# Mutations in a helical minibinder against TnpV

An isoleucine on a helix of TnpV, a protein from Bacillota, is the landmark of this site: both helices of the 93-residue starting minibinder rest side chains on it.

Target sequence: MKKIEYIEINGLLYPNLKIESLKQLNLTRFGRMRLNFLKEHHKIIYTNMLTNNTLNEHLQSIDDEANQLYDKLIDDYKKNRNITEELKEENQLVWIHEMNNIENCVLEVILMEVIYSL

Starting binder: LRAEKMALQRQIEPLENKMHDIRRRGRRREMALIRTGGGAGARRQAAAEDAADAREKRPLQAEYDRLFARFHFLAFVIRLLAEANGDDNPDNN

Here is the predicted structure of the unmutated complex.
Amino acid sequence: MKKIEYIEINGLLYPNLKIESLKQLNLTRFGRMRLNFLKEHHKIIYTNMLTNNTLNEHLQSIDDEANQLYDKLIDDYKKNRNITEELKEENQLVWIHEMNNIENCVLEVILMEVIYSL
Amino acid sequence: LRAEKMALQRQIEPLENKMHDIRRRGRRREMALIRTGGGAGARRQAAAEDAADAREKRPLQAEYDRLFARFHFLAFVIRLLAEANGDDNPDNN
Repeated sequence: MKKIEYIEINGLLYPNLKIESLKQLNLTRFGRMRLNFLKEHHKIIYTNMLTNNTLNEHLQSIDDEANQLYDKLIDDYKKNRNITEELKEENQLVWIHEMNNIENCVLEVILMEVIYSL
Repeated sequence: LRAEKMALQRQIEPLENKMHDIRRRGRRREMALIRTGGGAGARRQAAAEDAADAREKRPLQAEYDRLFARFHFLAFVIRLLAEANGDDNPDNN
């Protein structure tokens, strides 16, 4: 037996829409940052993706892209700055400082090029 | 329905852009105060300009809210109709 569930929107009742749950996504920080970006600053795009059931696919795609770029840029920065496992063993404080700096640089690139890009 | 939703989107986008411009103007003003260590007179002038920005933004926000409510409603109605038709997804021309 089919039962039609209803939801209230602006005081009106509509049949319950099958909107994908965000809780089923396995997003890292990058996907969550993209979600907040759309919800706060691009409500038209957010609403269209939500009602077209394309939001979850988009968030997962952005999250995957950001993580792939993160791994690539971390490796590129380490090579360019000659950051090695020998440095970690010989001078752990310098290694930590350099890795933190690299992390900040990489995050800035990802935010600008992927997360906040339309 | 889709044509009306797209027309609303075209009306909302310039409002959104104008409100972003007003906010950007206010941020530049704030940074200038920080850079120059603004005195009481400069802070009062900036507060007056912030108030003028708020007065300019208020009607834009009201129109945006009204149009977006209709856009949002149409987006959900279009989704509801698509679900009622099942997998019937006609050409998107």

All structures and outcomes here are model predictions, untested by experiment.

That isoleucine, target Ile44, meets binder Gln9 and Ile12 from helix 1, and Phe68 and Phe71 from helix 2. Further along helix 2, Phe76 and Arg79 lie against target Leu17 and Thr51. Mutation names always refer to the binder.

## Y64F

The Y64F variant shows better predicted binding than the start. On binder helix 2, Tyr64 only grazes target Lys43, whereas Phe64 packs against it, and binder Glu13 gains contact with target Ile44. Removing the hydroxyl probably lets the ring settle along the hydrocarbon part of the lysine. The mutation is carried forward.

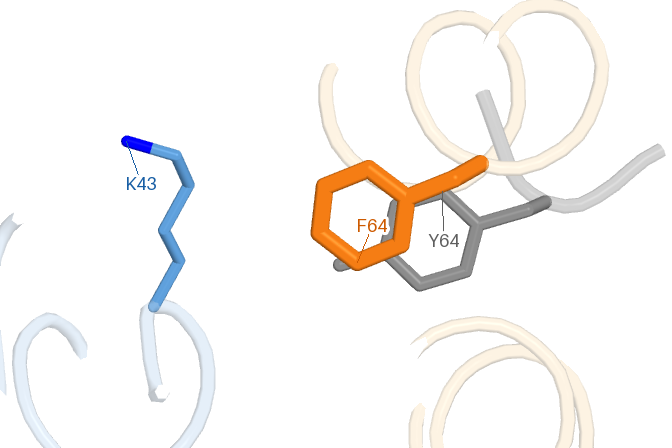
Y64F beside target Lys43, with the old side chain in gray, the new one in orange and the target residue in blue. Only one of the repeated predictions is pictured each time, with dashes for its possible hydrogen bonds; the discussion ignores those that don't recur across predictions.

## F71V

Computed scoring places F71V far below the best design so far. Phe71, on binder helix 2, covers target Ile44 and Thr47, and with valine there the model finds no reliable placement for the binder. Valine is hydrophobic but probably too short to replace the ring, and its branching is less suited to a helix. Phe71 stays.

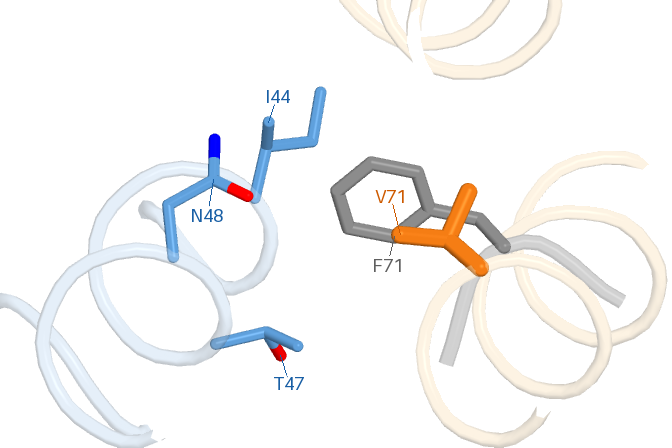
F71V laid onto the earlier design's pose, near target Ile44, Thr47 and Asn48.

## E16F/F71V

My expectation from the model is that E16F/F71V greatly weakens binding. In the best design so far, Glu16 on helix 1 touches target His42 and hydrogen-bonds to the backbone of Lys43. This candidate has no trustworthy pose from which to read new contacts. Since F71V alone does similar damage, the effect of Phe16 cannot be judged, and neither mutation is kept.

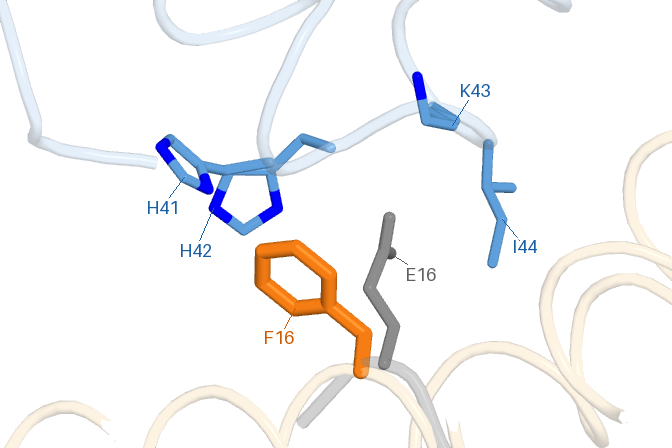
E16F laid onto the earlier design's pose, beside target His41, His42, Lys43 and Ile44.

## R23F/R27F

The R23F/R27F variant shows stronger modelled binding than the best design so far. On binder helix 1, Arg23 touches and hydrogen-bonds to target His41, while Arg27 has no stable partner. Afterwards, Phe23 lies against target Phe37, His41 and Tyr116, and Phe27 against target Leu111, Met112 and Tyr116. This aromatic and aliphatic patch plausibly suits nonpolar rings better than charged groups, which are costly to bury.

Nearby, binder His20 picks up target Phe37 and a hydrogen bond to His42, and binder Glu16 bonds to the backbone of target Ile44. Binder Glu13 and Ala75 lose their packing. Both mutations are carried forward, although their separate shares are unknown.

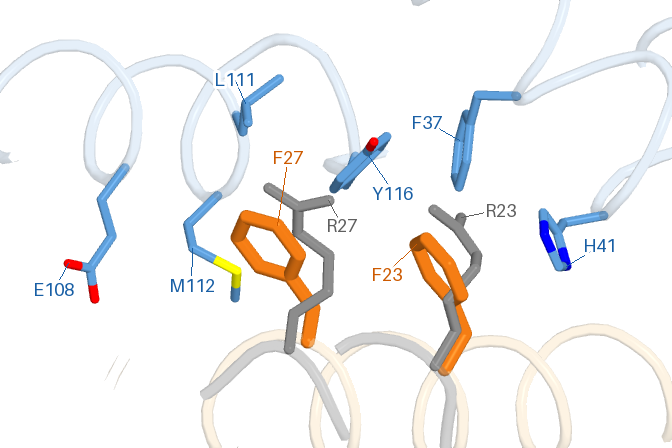
R23F/R27F with the old binder laid onto the new pose, among target Phe37, His41, Glu108, Leu111, Met112 and Tyr116.

## F23L/F68L

Scored against the target, F23L/F68L is predicted to fall far below the best design so far. Binder Leu23 keeps target Phe37 and His41 but no longer reaches Tyr116. On helix 2, Leu68 keeps target Lys43 but trades Ile44 for Asn10, and binder Leu80 loses target Pro15. Leucine preserves hydrophobicity, so the reach or flat shape of a ring seems to matter at one or both positions. Both phenylalanines stay.

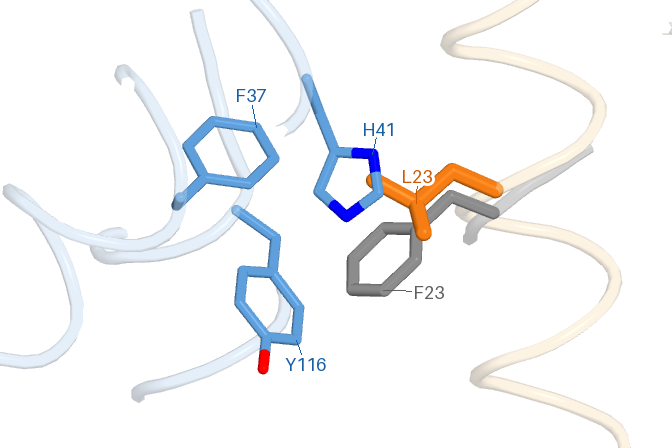
F23L beside target Phe37, His41 and Tyr116.

## R28W

I expect R28W to weaken binding relative to the best design so far. Either side chain at this helix 1 position rests on target Met112, so the indole finds no new partner. Meanwhile binder His20 loses target Leu118, binder Phe23 loses target Phe37, and binder Arg24 loses its hydrogen bond to the Met112 backbone. The bulky ring may disturb the seating of its neighbours, and it is not kept.

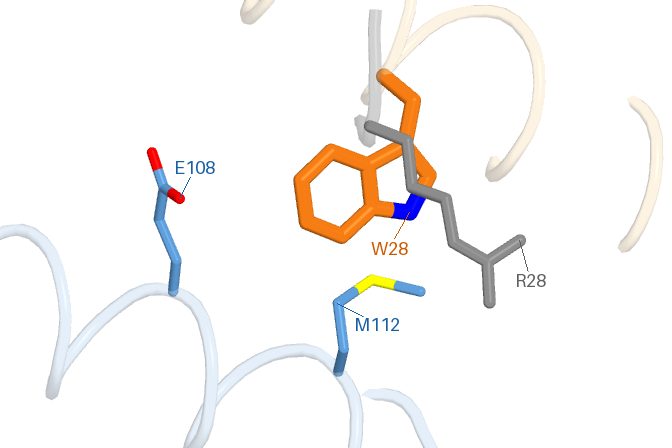
R28W near target Glu108 and Met112.

## F73Y

The F73Y variant shows essentially unchanged binding in the prediction. Phe73 on binder helix 2 only brushes target Tyr14, and Tyr73 makes no consistent contact. The position appears too peripheral for an added hydroxyl to matter, and Phe73 remains.

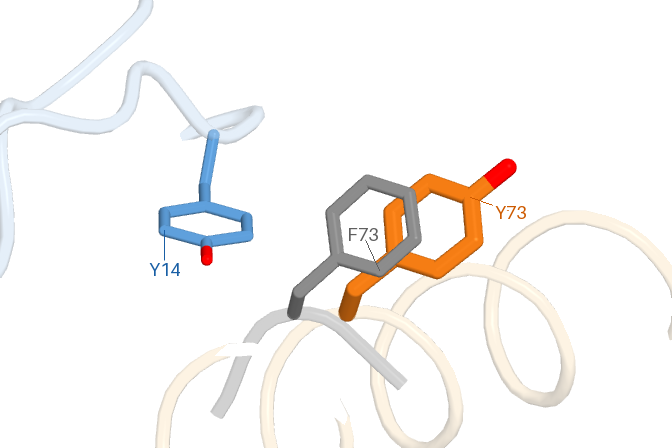
F73Y near target Tyr14.

## E16D

The computed ranking puts E16D above the best design so far. On binder helix 1, Glu16 touches target His42 and Ile44 and hydrogen-bonds to the backbone of Lys43 and Ile44. Asp16, one methylene shorter, concentrates on target His42, both packing against it and hydrogen-bonding to it.

Binder Phe64 now reaches target Ile44 as binder Gln9 leaves it. Binder His20 gives up a backbone bond to target Tyr116, and binder Arg24 its packing on target Met112. The shorter acid may fit the His42 loop well enough to outweigh these losses. E16D is carried forward.

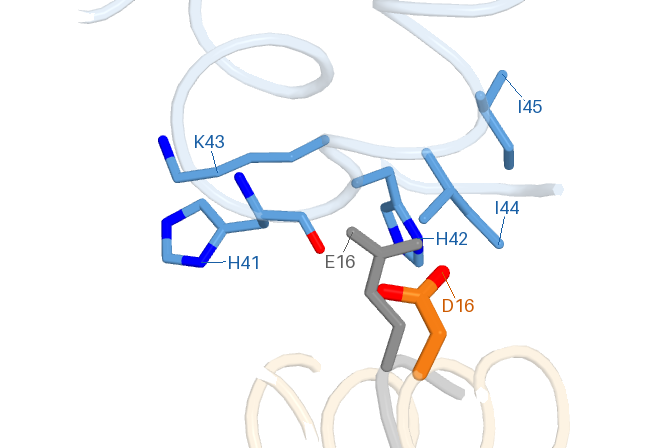
E16D beside target His41, His42, Lys43, Ile44 and Ile45.

## H20W

My reading of the prediction is that H20W sharply weakens binding. His20 on binder helix 1 hydrogen-bonds to target His42 and lies against it and Leu118. Trp20 spreads over target Phe37, His41, His42 and Tyr116, but lacks that bond. Binder Asp16 also stops packing on His42, Phe23 loses target Phe37, and Arg24 loses its backbone bond to target Met112. The indole probably crowds a spot suited to a smaller polar ring, so touching more residues need not help. His20 stays.

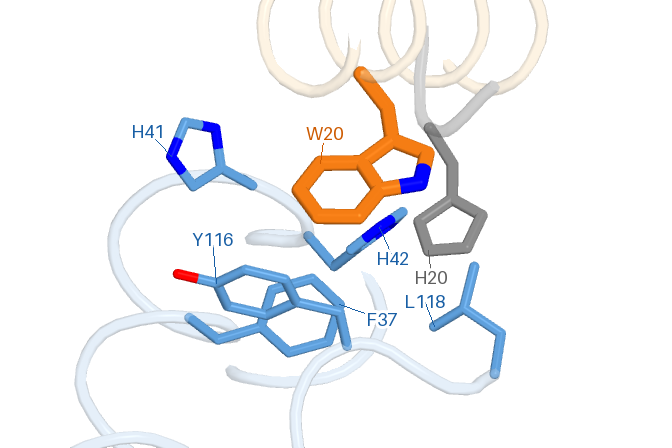
H20W among target Phe37, His41, His42, Tyr116 and Leu118.

## H72Q

The H72Q variant shows about the same predicted binding as the best design so far. His72 on binder helix 2 skims target Ile9 and Thr47, and Gln72 skims only Thr47. Binder Ala75 regains target Thr51 with no evident benefit. Neither polar side chain seems to contribute much, and His72 is retained.

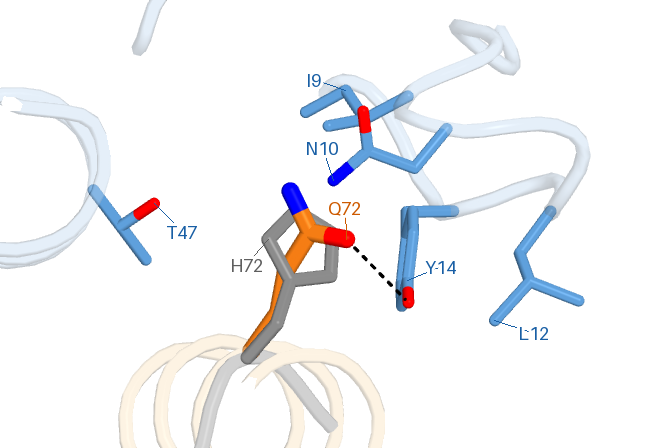
H72Q near target Ile9, Asn10, Leu12, Tyr14 and Thr47.

## N89D

Modelled against the target, N89D comes out level with the best design so far. The residue sits in a loop near the binder's C-terminus, where neither amide nor acid holds a contact with the target. The added charge presumably faces solvent, and the mutation is not adopted.

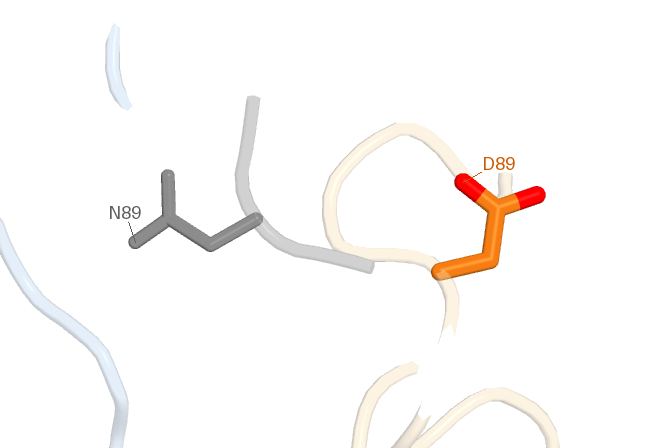
N89D with the old binder laid onto the new pose and no target residue close enough to draw.

## F71R

I expect much weaker binding from F71R. Binder Arg71 still touches target Ile44, but it gives up Thr47 and hydrogen-bonds to Asn48, and the pose shifts. Binder Lys5 and Gln9 lose their own bonds to target Asn48, and binder Asp16 no longer packs against target His42. The new hydrogen bond apparently comes at the expense of existing ones. Together with F71V, this suggests a need for both bulk and nonpolar character, and Phe71 stays.

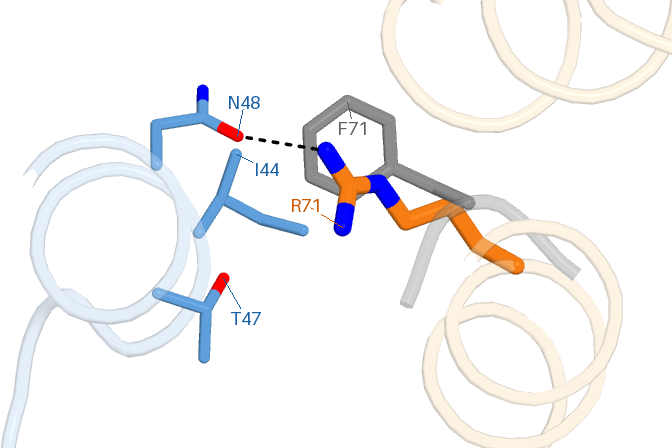
F71R beside target Ile44, Thr47 and Asn48.

## F76D/R79Q

The F76D/R79Q variant shows poorer computed binding than the best design so far. On binder helix 2, Phe76 and Arg79 both cover target Leu17 and Thr51, and Arg79 hydrogen-bonds to the backbone of target Lys18. Asp76 has no lasting contact, and Gln79 hardly reaches Thr51. Binder Lys5, Asp16 and Phe64 lose contacts further away. Uncovering the Leu17 patch is a likely cause, but the blame cannot be divided between the mutations. Neither is kept.

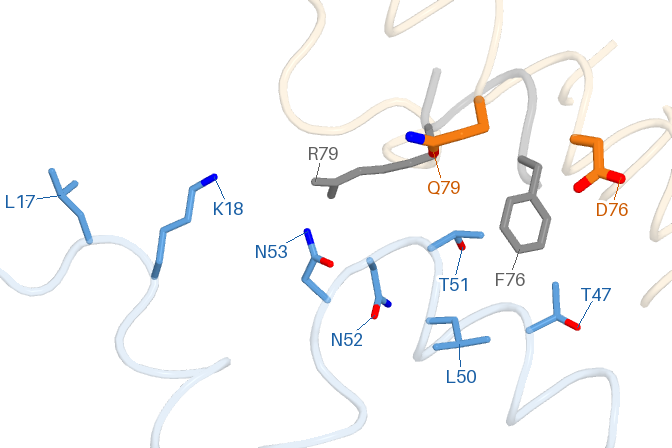
F76D/R79Q near target Leu17, Lys18, Thr47, Leu50 and Thr51.

## R79K

Scoring predicts that R79K is on a par with the best design so far. Binder Lys79 reproduces the arginine's packing on target Leu17 and Thr51 and its bond to the Lys18 backbone. A long chain ending in a hydrogen-bond donor seems sufficient here. With nothing gained, Arg79 remains.

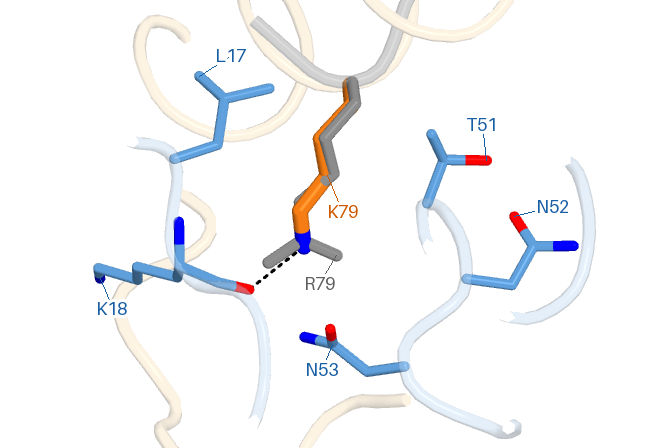
R79K beside target Leu17, Lys18, Thr51, Asn52 and Asn53.

## E83M/N89D

My guess from the model is that E83M/N89D leaves binding about unchanged. Glu83, late in binder helix 2, touches target Leu17 and Lys18 and bonds to the Lys18 backbone, while Met83 keeps only a glancing contact with Leu17. Binder Arg79 also loses Leu17, and position 89 still has no steady partner. These edge contacts appear dispensable. Neither mutation is adopted.

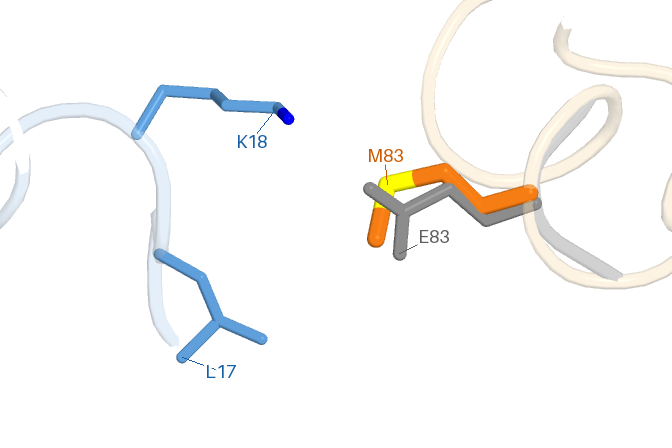
E83M near target Leu17 and Lys18.

## F68Q/F71L

The F68Q/F71L variant shows far poorer predicted binding than the best design so far. Binder Phe68 covers target Lys43 and Ile44, and binder Phe71 covers target Ile44 and Thr47. With a polar amide and a smaller aliphatic group in their places, no dependable pose emerges. Loss of aromatic cover around Ile44 is the likely reason, though neither mutation is isolated. Both rings stay.

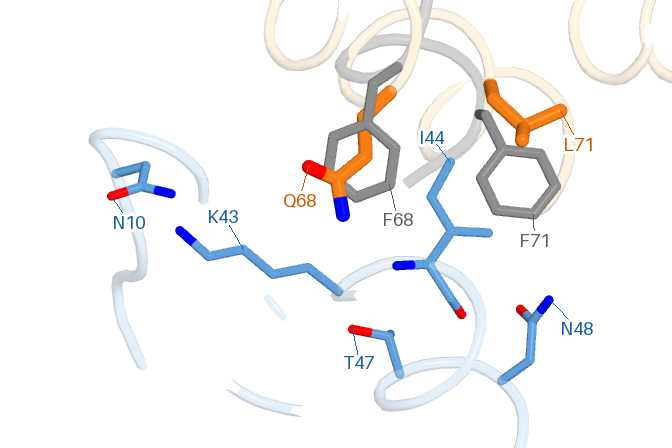
F68Q/F71L with target Asn10, Lys43, Ile44, Thr47 and Asn48.

## R24I

Computed scoring leaves R24I level with the best design so far. Arg24 on binder helix 1 hydrogen-bonds to the backbone of target Met112 and Tyr116, whereas Ile24 packs against Tyr116. Binder Arg28 loses target Met112, and binder Gln9 replaces Phe64 on target Ile44. The new packing may offset the lost bonds, or those bonds may be worth little. Arg24 is retained.

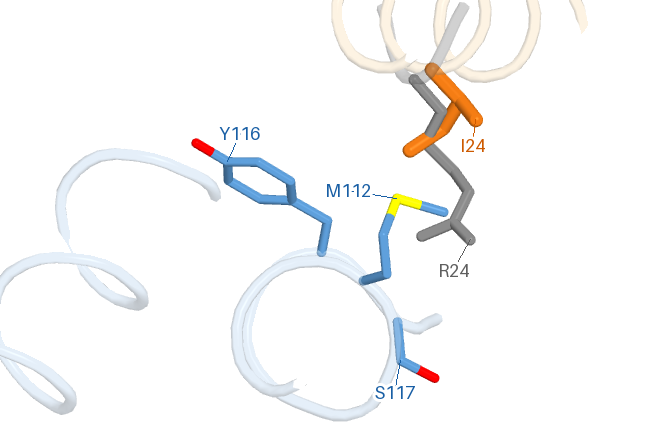
R24I beside target Met112, Tyr116 and Ser117.

## Y64F/R23F/R27F/E16D

The best design overall carries Y64F/R23F/R27F/E16D. It is predicted to bind far better than the start, and its interface is modelled with confidence.

Final binder: LRAEKMALQRQIEPLDNKMHDIFRRGFRREMALIRTGGGAGARRQAAAEDAADAREKRPLQAEFDRLFARFHFLAFVIRLLAEANGDDNPDNN

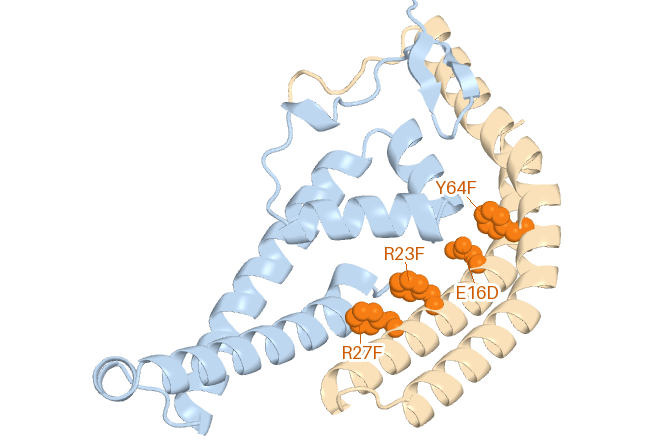
The whole final complex, with the target in pale blue, the binder in pale orange and the side chains that differ from the start as orange spheres.

## What TnpV wants from a binder

The predictions favor aromatic cover on two patches. Around target Lys43, Ile44 and Thr47, that means phenylalanine at binder positions 64, 68 and 71, with the clearest evidence at 71. Over target Phe37, His41, Leu111, Met112 and Tyr116, it means the phenylalanine pair at binder positions 23 and 27.

Between the patches, the model prefers compact hydrogen-bonding partners for target His42, namely binder Asp16 and His20. Beside target Leu17 and Thr51, it favors keeping binder Phe76 together with arginine or lysine at 79. Binder positions 24, 72, 73, 83 and 89 tolerate the substitutions tried.

The predictions argue against a small or charged residue at binder position 71, against paired replacements that remove the rings at 23, 68, 71 or 76, and against tryptophan at 20 or 28, where extra bulk appears to cost neighbouring residues their contacts.